Biochemist: How does a small protein grip a site where charged side chains and exposed loop backbone lie among hydrophobic patches? That is the problem posed by the co-chaperone DjlA N-terminal domain-containing protein from a Marinimicrobia bacterium.

The target sequence is: MNTDYNIENSKERTPMESLILLLVILGLSDRQLVFEEQTKIQAIVTNHFPEHSEQRYQELLQSTISTIKNLDFNSQTELLKTVSAELKTYYSGKETLPIIFSELKELLEADGIVYSFEAQLLEMINEIWN

The starting minibinder, of 92 residues, is: QLFIAGFIMIPVKDENGEILPNGKPGEPDEEDLKLYKERVEIYKDVLEKYEKGEIEEGKYTEEQIENQRKMLLYYEAAIKYAEEELAKRKAQ

The two are predicted to dock like this:
């Protein structure tokens, strides 16, 4: 068991934190998060958590960037699998995951070019959620 | 230069002087520069083929093509920024 990614006591990630991690891992796949991706990420988070504060969103975003920039690709992939499973548990019995998956596809397909590793990450998410 | 809210570190300007968002947090490294150059070549190749009518009809929407043009401009500016920052680092 990888305890680095398991929640213990009061350190459990909220669903909003898991969603932001997922979106940023996908958006940082080119080691850069372009403005259009940042705008789409915030729109997706707002769609699912409409009552969040701007301050809280920015805090989570900065924390997420700091976490991910220190991880290699394999560690980012394992984190992506972990947060995908967290979201599956949170949305169990709801129709939310297909909506999020569609939003992930739109995020990556904005310019019509999806790199092979981005497609692999989407397949991993799909396998975990279905 | 430090990353500030929304991942926009360095103002990058388009041909009209308008600020394009996007930058890498912190200082770029050699791997970043290599990636940016690879991405520029991808967008140049696709856009050249699109302009020559060599792309399958309907493969990209008008919006997707415009986004590709924005990405090309962005990565070209990112290369310039990365080369400048790497040069500063070596001069120290």
């Amino acid at each position: 068991m990888n305890t680095d990614y398991n929640i213990e006591n009061s350190k459990e990630r909220t669903p909003m934190e898991s969603l932001i991690l997922l979106l940023v891992i996908l958006g940082l796949s080119d080691r850069q998060l372009v403005f259009e991706e940042q705008t789409k990420i915030q729109a997706i988070v707002t769609n699912h958590f409409p009552e969040h504060s701007e301050q809280r969103y920015q805090e989570l975003l900065q924390s997420t960037i700091s976490t991910i920039k220190n991880l290699d690709f394999n560690s980012q992939t394992e984190l992506l699998k972990t947060v995908s499973a967290e979201l599956k548990t949170y949305y169990s019995g709801k129709e939310t995951l297909p909506i999020i998956f569609s939003e992930l596809k739109e995020l990556l397909e904005a310019d019509g070019i999806v790199y092979s590793f981005e497609a692999q990450l989407l397949e991993m998410i799909n396998e975990i959620w279905n | 230069q430090l990353f500030i809210a929304g991942f926009i570190m360095i103002p990058v300007k388009d041909e009209n002087g308008e600020i394009l968002p996007n930058g890498k947090p912190g200082e770029p490294d050699e791997e970043d520069l290599k990636l940016y150059k690879e991405r520029v070549e991808i967008y140049k190749d696709v856009l050249e083929k699109y302009e020559k009518g060599e792309i399958e009809e309907g493969k990209y929407t008008e919006e997707q093509i415009e986004n590709q043009r924005k990405m090309l401009l962005y990565y070209e500016a990112a290369i310039k920024y990365a080369e400048e920052e790497l040069a500063k680092r070596k001069a120290q």

Structural biologist: All structures and outcomes here are computed predictions, untested by experiment. The binder's two helices face the target loops around Asp30 and Asp111, a strand runs beside target Val34, and a loop reaches toward target Ile65. Each variant is compared with its parent, the best design so far.

Biochemist: What happens on mutating binder Arg39 to Asn?

Structural biologist: Predicted affinity decreases sharply. Arg39, in the first helix, forms a salt bridge with target Asp30 and rests against target Tyr115. Asparagine is neutral and probably too short to span them, though the variant cannot be placed reliably.

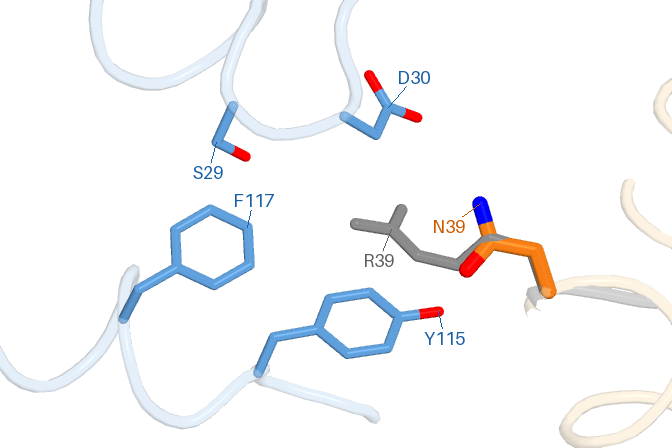
Arg39 to Asn is overlaid on the parent's pose, with the old side chain gray, the new one orange and target residues, including Asp30 and Tyr115, blue. In every panel, a dashed line is a polar contact in that particular model; the discussion ignores those that don't recur across predictions.

Biochemist: And Phe7 to Val, in the binder's loop?

Structural biologist: It is predicted to be neutral, so the parent stays. The ring lies against target Leu28, Leu33 and Ile65, whereas valine only grazes target Gln32. Those hydrophobic contacts seem dispensable here.

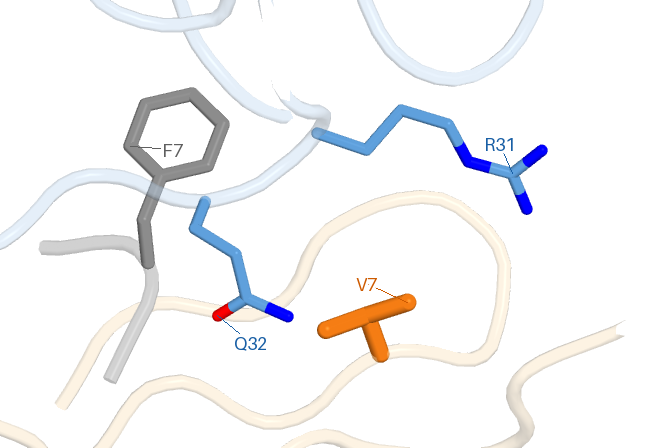
Phe7 to Val is shown in the variant's pose near target Arg31 and Gln32.

Biochemist: What about binder Tyr60 to Ile?

Structural biologist: That comes out far behind in the prediction. This loop tyrosine covers target Gly112. Glycine leaves backbone exposed, which may suit a flat ring better than branched isoleucine, but no dependable complex emerges to confirm that.

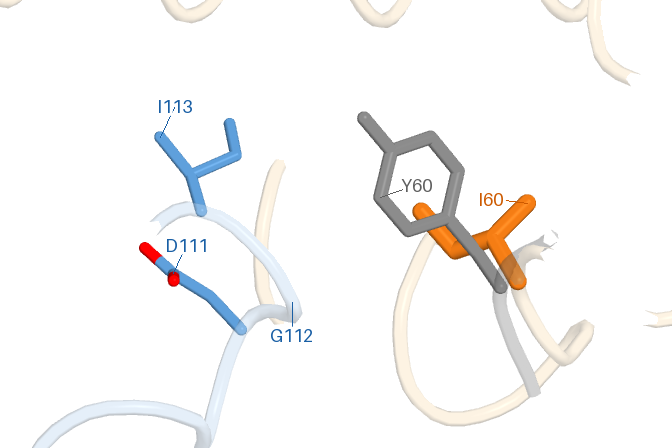
Tyr60 to Ile is overlaid on the parent's pose beside target Gly112.

Biochemist: How does binder Arg39 to Ile fare?

Structural biologist: It is inferior by the score, and its placement is uncertain. Isoleucine offers hydrocarbon but lacks arginine's reach and charge, so it presumably cannot reproduce the contacts with target Asp30 and Tyr115.

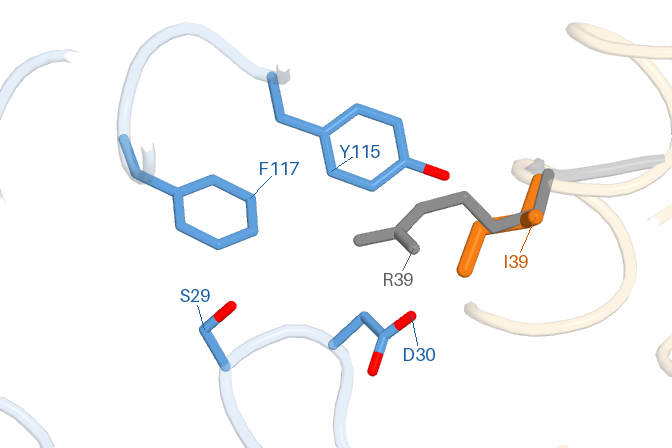
Arg39 to Ile is shown with target Asp30 and Tyr115.

Biochemist: Suppose the binder takes Phe3 to Tyr, Leu35 to Phe and Tyr43 to Leu together?

Structural biologist: The modelled interface deteriorates badly, with no settled arrangement. In the parent, Phe3 meets target Gln62, Leu35 meets target Asp30 and Arg31, and Tyr43 hydrogen-bonds to target Asp111 and Tyr115. Leucine cannot make those bonds, but any of the mutations could be responsible.

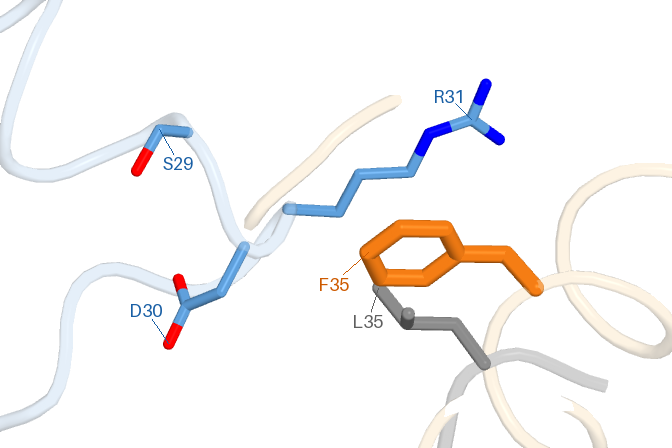
Leu35 to Phe is shown with target Asp30 and Arg31.

Biochemist: And Tyr36 to His, in the binder's first helix?

Structural biologist: Predicted affinity is essentially unchanged, and the parent is retained. Histidine keeps the contact with target Gln32 and adds a hydrogen bond to it. However, the binder shifts and its Phe7 leaves target Leu28, Leu33 and Ile65, so gain and loss may cancel.

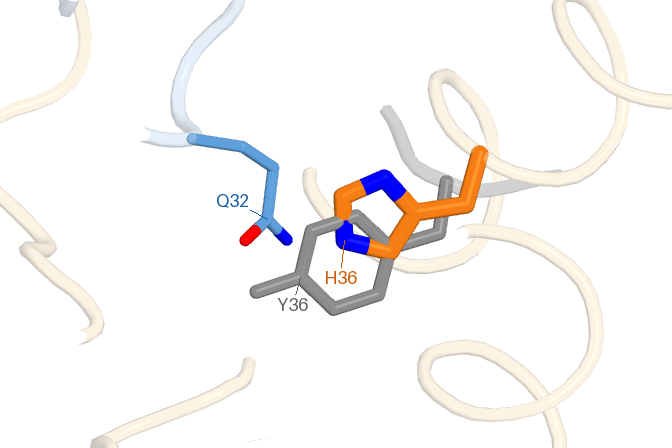
Tyr36 to His is shown beside target Gln32.

Biochemist: What of binder Ala5 to Asn, Gln64 to Arg and Ala78 to Thr?

Structural biologist: Together they are predicted to be strongly deleterious. The alanines make little contact, while Gln64, in the second helix, hydrogen-bonds to the backbone of target Glu109 and sits against Asp111 and Gly112. Arginine may fit that loop poorly, but its effect is not isolated and the new geometry is unresolved.

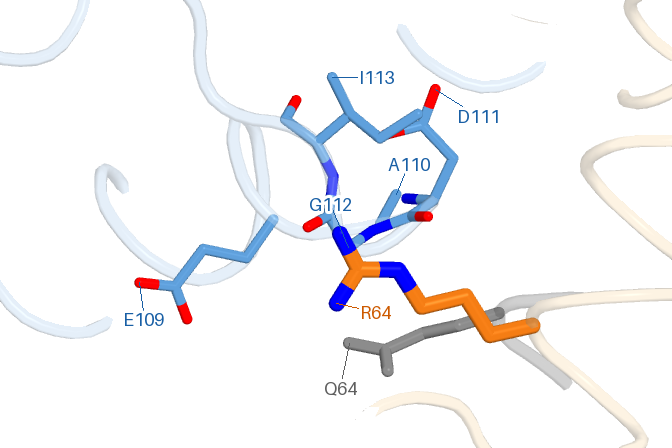
Gln64 to Arg is overlaid on the parent's pose near target Glu109, Asp111 and Gly112.

Biochemist: How about binder Arg39 to Gln, Tyr43 to Arg and Ala78 to Arg?

Structural biologist: This variant is far inferior by the score and finds no reliable orientation. It replaces both the charge paired with target Asp30 and the ring bonded to target Asp111 and Tyr115, while enlarging a residue near target Gln32. New arginines apparently do not compensate, although blame cannot be apportioned.

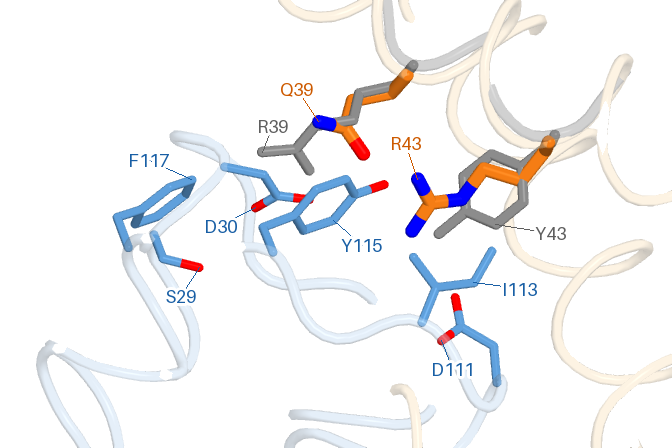
Tyr43 to Arg and Arg39 to Gln are overlaid on the parent's pose near target Asp30, Asp111 and Tyr115.

Biochemist: What does Asn67 to Lys do in the binder's second helix?

Structural biologist: Predicted affinity decreases greatly. Asn67 hydrogen-bonds to the backbone of target Ala110 and nestles against Asp111. Lysine's contacts are uncertain, but I infer that a short amide's fit matters more here than a positive charge near an acid.

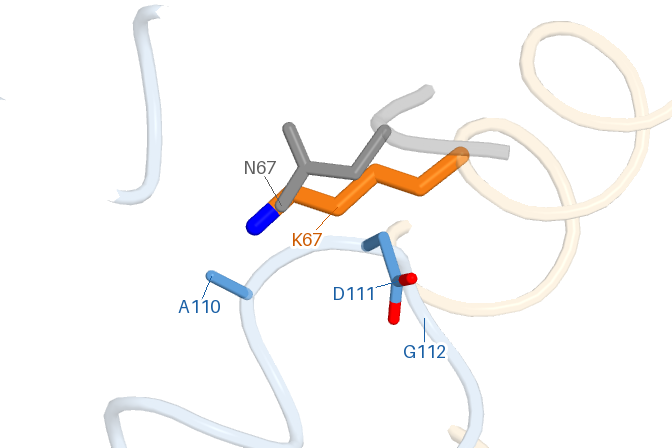
Asn67 to Lys is shown with target Ala110 and Asp111.

Biochemist: And Gly23 to Leu, in the binder's second strand?

Structural biologist: The modelled interface improves, and this becomes the parent. Glycine merely brushes target Gln32, whereas leucine lies against target Leu33 and pairs with it backbone to backbone. Binder Pro21 likewise pairs with target Phe35, and binder Tyr36 bonds to the backbone of target Arg31. Leucine, being less flexible, may steady the strand. The gain comes even though binder Arg39 loses its salt bridge with target Asp30.

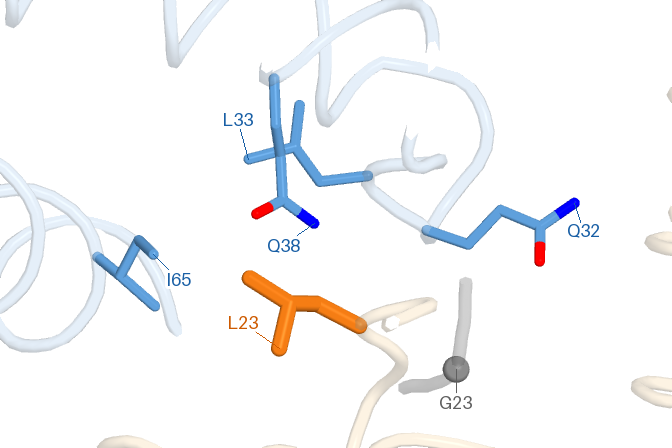
Gly23 to Leu is shown with target Gln32, Leu33 and Gln38.

Biochemist: On that parent, what about Arg39 to Lys, Gln68 to Met and Tyr74 to Lys?

Structural biologist: The combination falls far behind in the prediction, without a trustworthy complex. In the parent, Arg39 touches target Tyr115, Gln68 bonds to the backbone of target Asp111, and Tyr74 covers target Val34 while bonding to Glu36. All change at once, so the cause remains open.

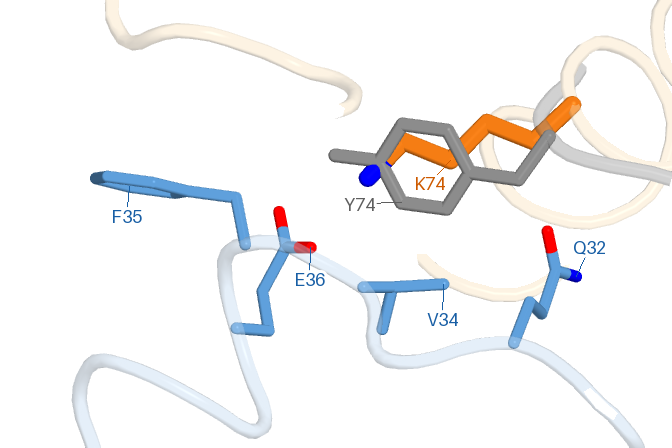
Tyr74 to Lys is overlaid on the parent's pose near target Val34 and Glu36.

Biochemist: And binder Ala5 to Trp, Asn22 to Arg and Ile42 to Phe?

Structural biologist: They are predicted to be highly deleterious as a set. Ala5 skims the target helix around Ile65, Asn22 contacts target Val34, and Ile42 contacts target Tyr115. Each replacement is larger, so crowding is plausible, but there is no credible placement to inspect.

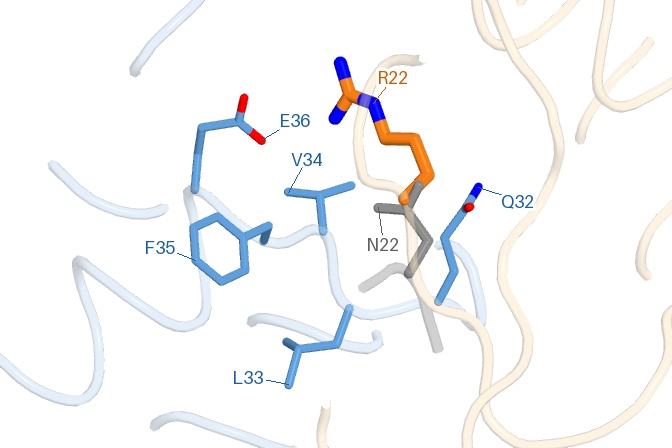
Asn22 to Arg is shown with target Gln32, Val34 and Phe35.

Biochemist: What happens with binder Asn22 to Gln?

Structural biologist: Predicted affinity decreases. The longer amide leaves target Val34 and hydrogen-bonds to Gln32. Binder Lys70 gains contact with target Glu36, but binder Pro21 and Tyr36 lose their bonds to the target backbone, which may outweigh the additions.

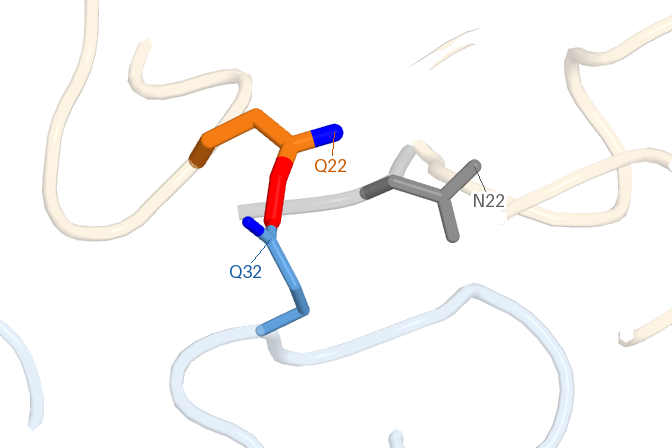
Asn22 to Gln is shown in the variant's pose beside target Gln32.

Biochemist: How do binder Ile19 to Glu, Gln64 to His and Met71 to Phe fare?

Structural biologist: The modelled interface deteriorates severely, leaving the new contacts unknown. Ile19 has no consistent partner, Gln64 bonds to the backbone of target Glu109, and Met71 leans on target Val34. Rigid rings may fit less well than those flexible chains, though no mutation is isolated.

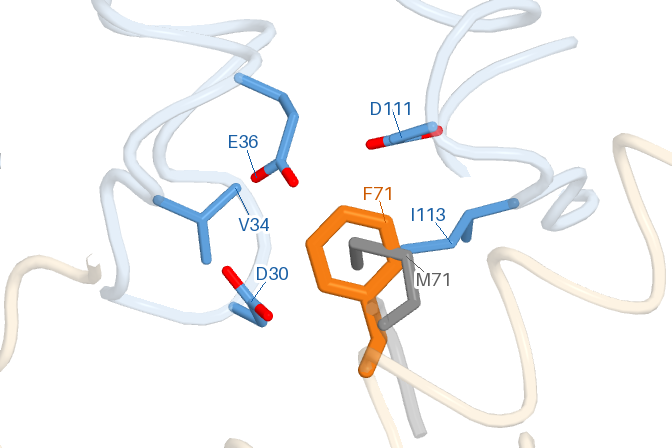
Met71 to Phe is shown with target Val34, Asp111 and Ile113.

Biochemist: And Tyr75 to His, in the binder's second helix?

Structural biologist: It is markedly inferior by the score. Tyr75 hydrogen-bonds to target Asp30 and lies against Gln32. Histidine probably cannot reach as far as the tyrosine hydroxyl, although the variant's position is undetermined.

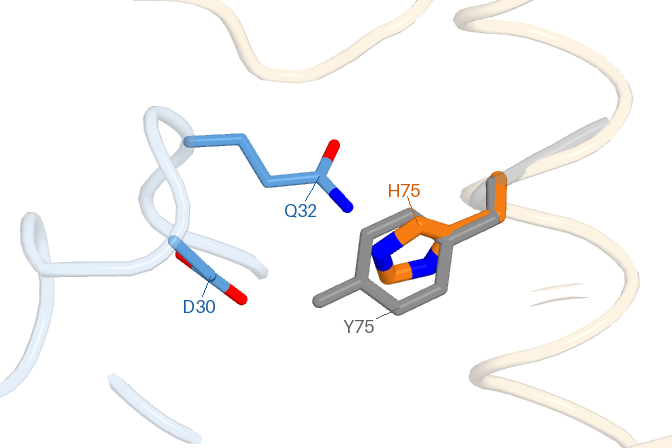
Tyr75 to His is overlaid on the parent's pose near target Asp30 and Gln32.

Biochemist: What about Gln68 to Lys, in the same helix?

Structural biologist: Predicted affinity decreases steeply, and no convincing complex forms. Gln68 bonds to the backbone of target Asp111 and contacts Ile113. A charged tip may be costly to bury beside that isoleucine, despite the nearby acid.

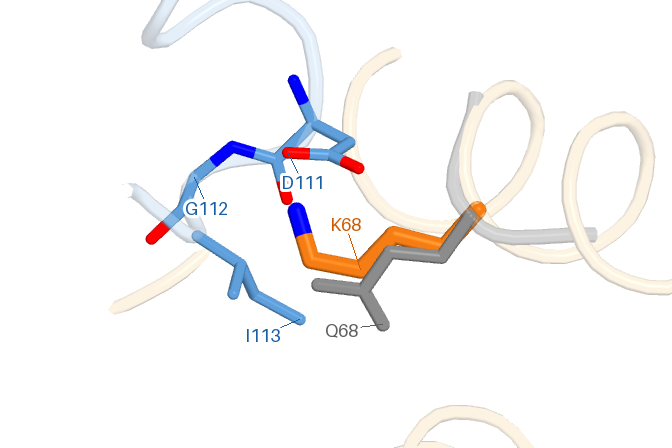
Gln68 to Lys is overlaid on the parent's pose near target Asp111 and Ile113.

Biochemist: And binder Lys24 to Tyr, Tyr36 to Gln and Gln68 to Met?

Structural biologist: This variant comes out far ahead in the prediction and becomes the parent. Tyr24 rests against target Arg31, which lysine scarcely reaches, and may relieve charge repulsion. At position 36, the hydrogen bond moves from the backbone of target Arg31 to that of Asp30. Met68 gives up glutamine's hydrogen bond but still contacts target Asp111 and Ile113. Binder Ile4 and Arg39 also gain contacts with target Gln62 and Asp30, respectively. The credit belongs to the set, especially as Met68 also appears in an earlier, unfavorable combination.

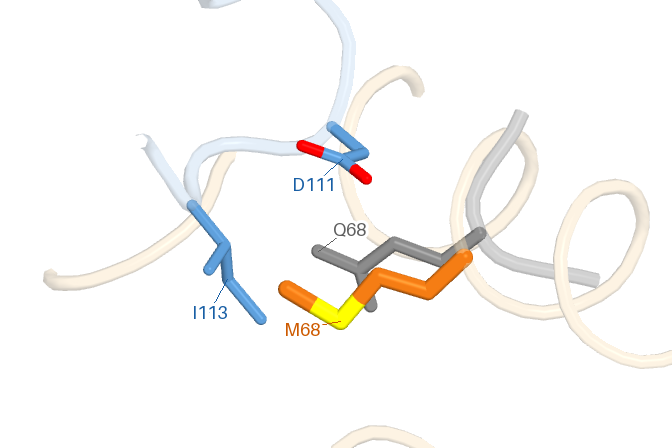
Gln68 to Met is shown with target Asp111 and Ile113.

Biochemist: From there, what of binder Phe7 to Tyr, Asn22 to Gln and Val46 to Ile?

Structural biologist: The set is predicted to be very deleterious. Position 7 trades target Leu61 for Leu28, Ile46 settles against target Ile113, and position 22 abandons its hydrogen bond to target Gln32, present in this parent, for contact with Val34. Bonds from binder Pro21 to target Gln38 and binder Gln36 to target Asp30 also vanish, which may contribute.

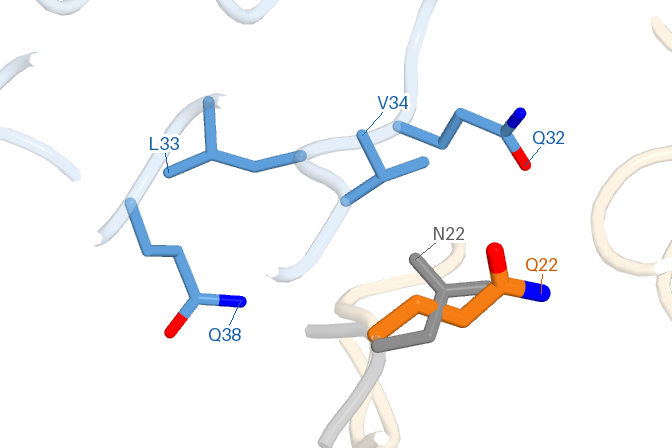
Asn22 to Gln is shown with target Gln32, Val34 and Gln38.

Biochemist: What does binder Tyr75 to Asn do?

Structural biologist: The modelled interface deteriorates. Asparagine loses the bond to target Asp30 and hardly reaches Gln32. Binder Arg39 gains a bond to the Asp30 backbone, but binder Leu35 and Gln36 release that residue, and binder Pro21 unpairs from target Phe35. As with histidine, reach seems to be lacking.

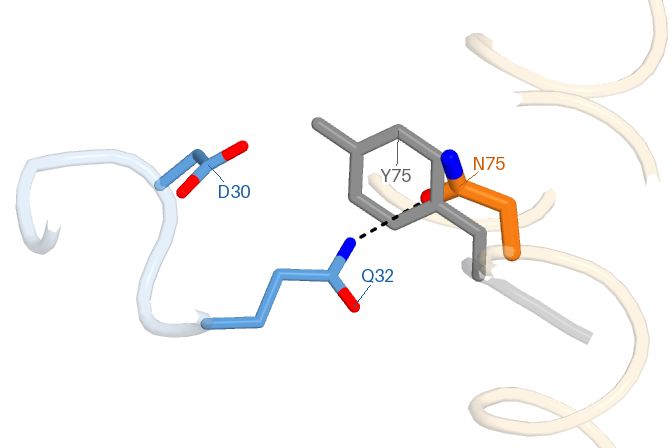
Tyr75 to Asn is shown with target Asp30 and Gln32.

Biochemist: Which design is best overall?

Structural biologist: The one carrying Gly23 to Leu, Lys24 to Tyr, Tyr36 to Gln and Gln68 to Met. It is far superior to the start by the score, with a confidently modelled interface.

Its sequence is: QLFIAGFIMIPVKDENGEILPNLYPGEPDEEDLKLQKERVEIYKDVLEKYEKGEIEEGKYTEEQIENMRKMLLYYEAAIKYAEEELAKRKAQ

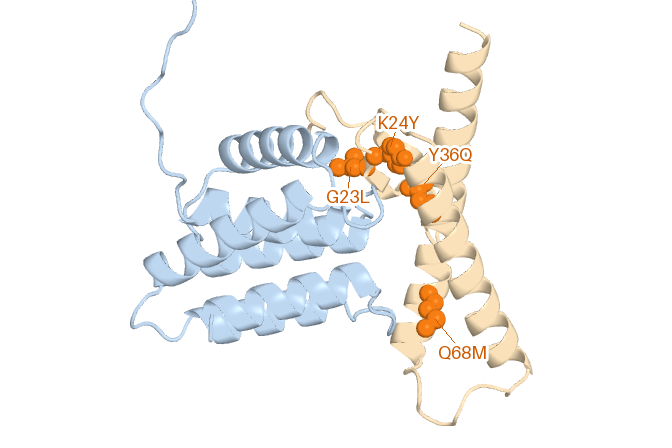
The final complex shows the target in pale blue, the binder in pale orange and the mutated side chains as orange spheres.

Biochemist: So what does this target want from a binder?

Structural biologist: The predictions favor a strand that pairs with the backbone of target Leu33 and Phe35, with leucine at binder position 23 and asparagine at 22. Around target Asp30 and Arg31, they favor the binder's long, hydrogen-bonding Tyr75 and, jointly with Met68, the uncharged Tyr24 and Gln36. Binder position 39 prefers arginine, which ends up contacting target Asp30 and Tyr115 and forming a salt bridge with Glu118.

The target's Asp111 loop is best matched by neutral binder side chains: aromatic Tyr60, the short amide Asn67 and, on evidence from combinations only, Tyr43, Gln64 and Met68. The predictions argue against lysine at binder positions 67 or 68, shortening 39 or 75, and lengthening 22. Near this target's acidic residues, they favor reach and backbone fit over added positive charge.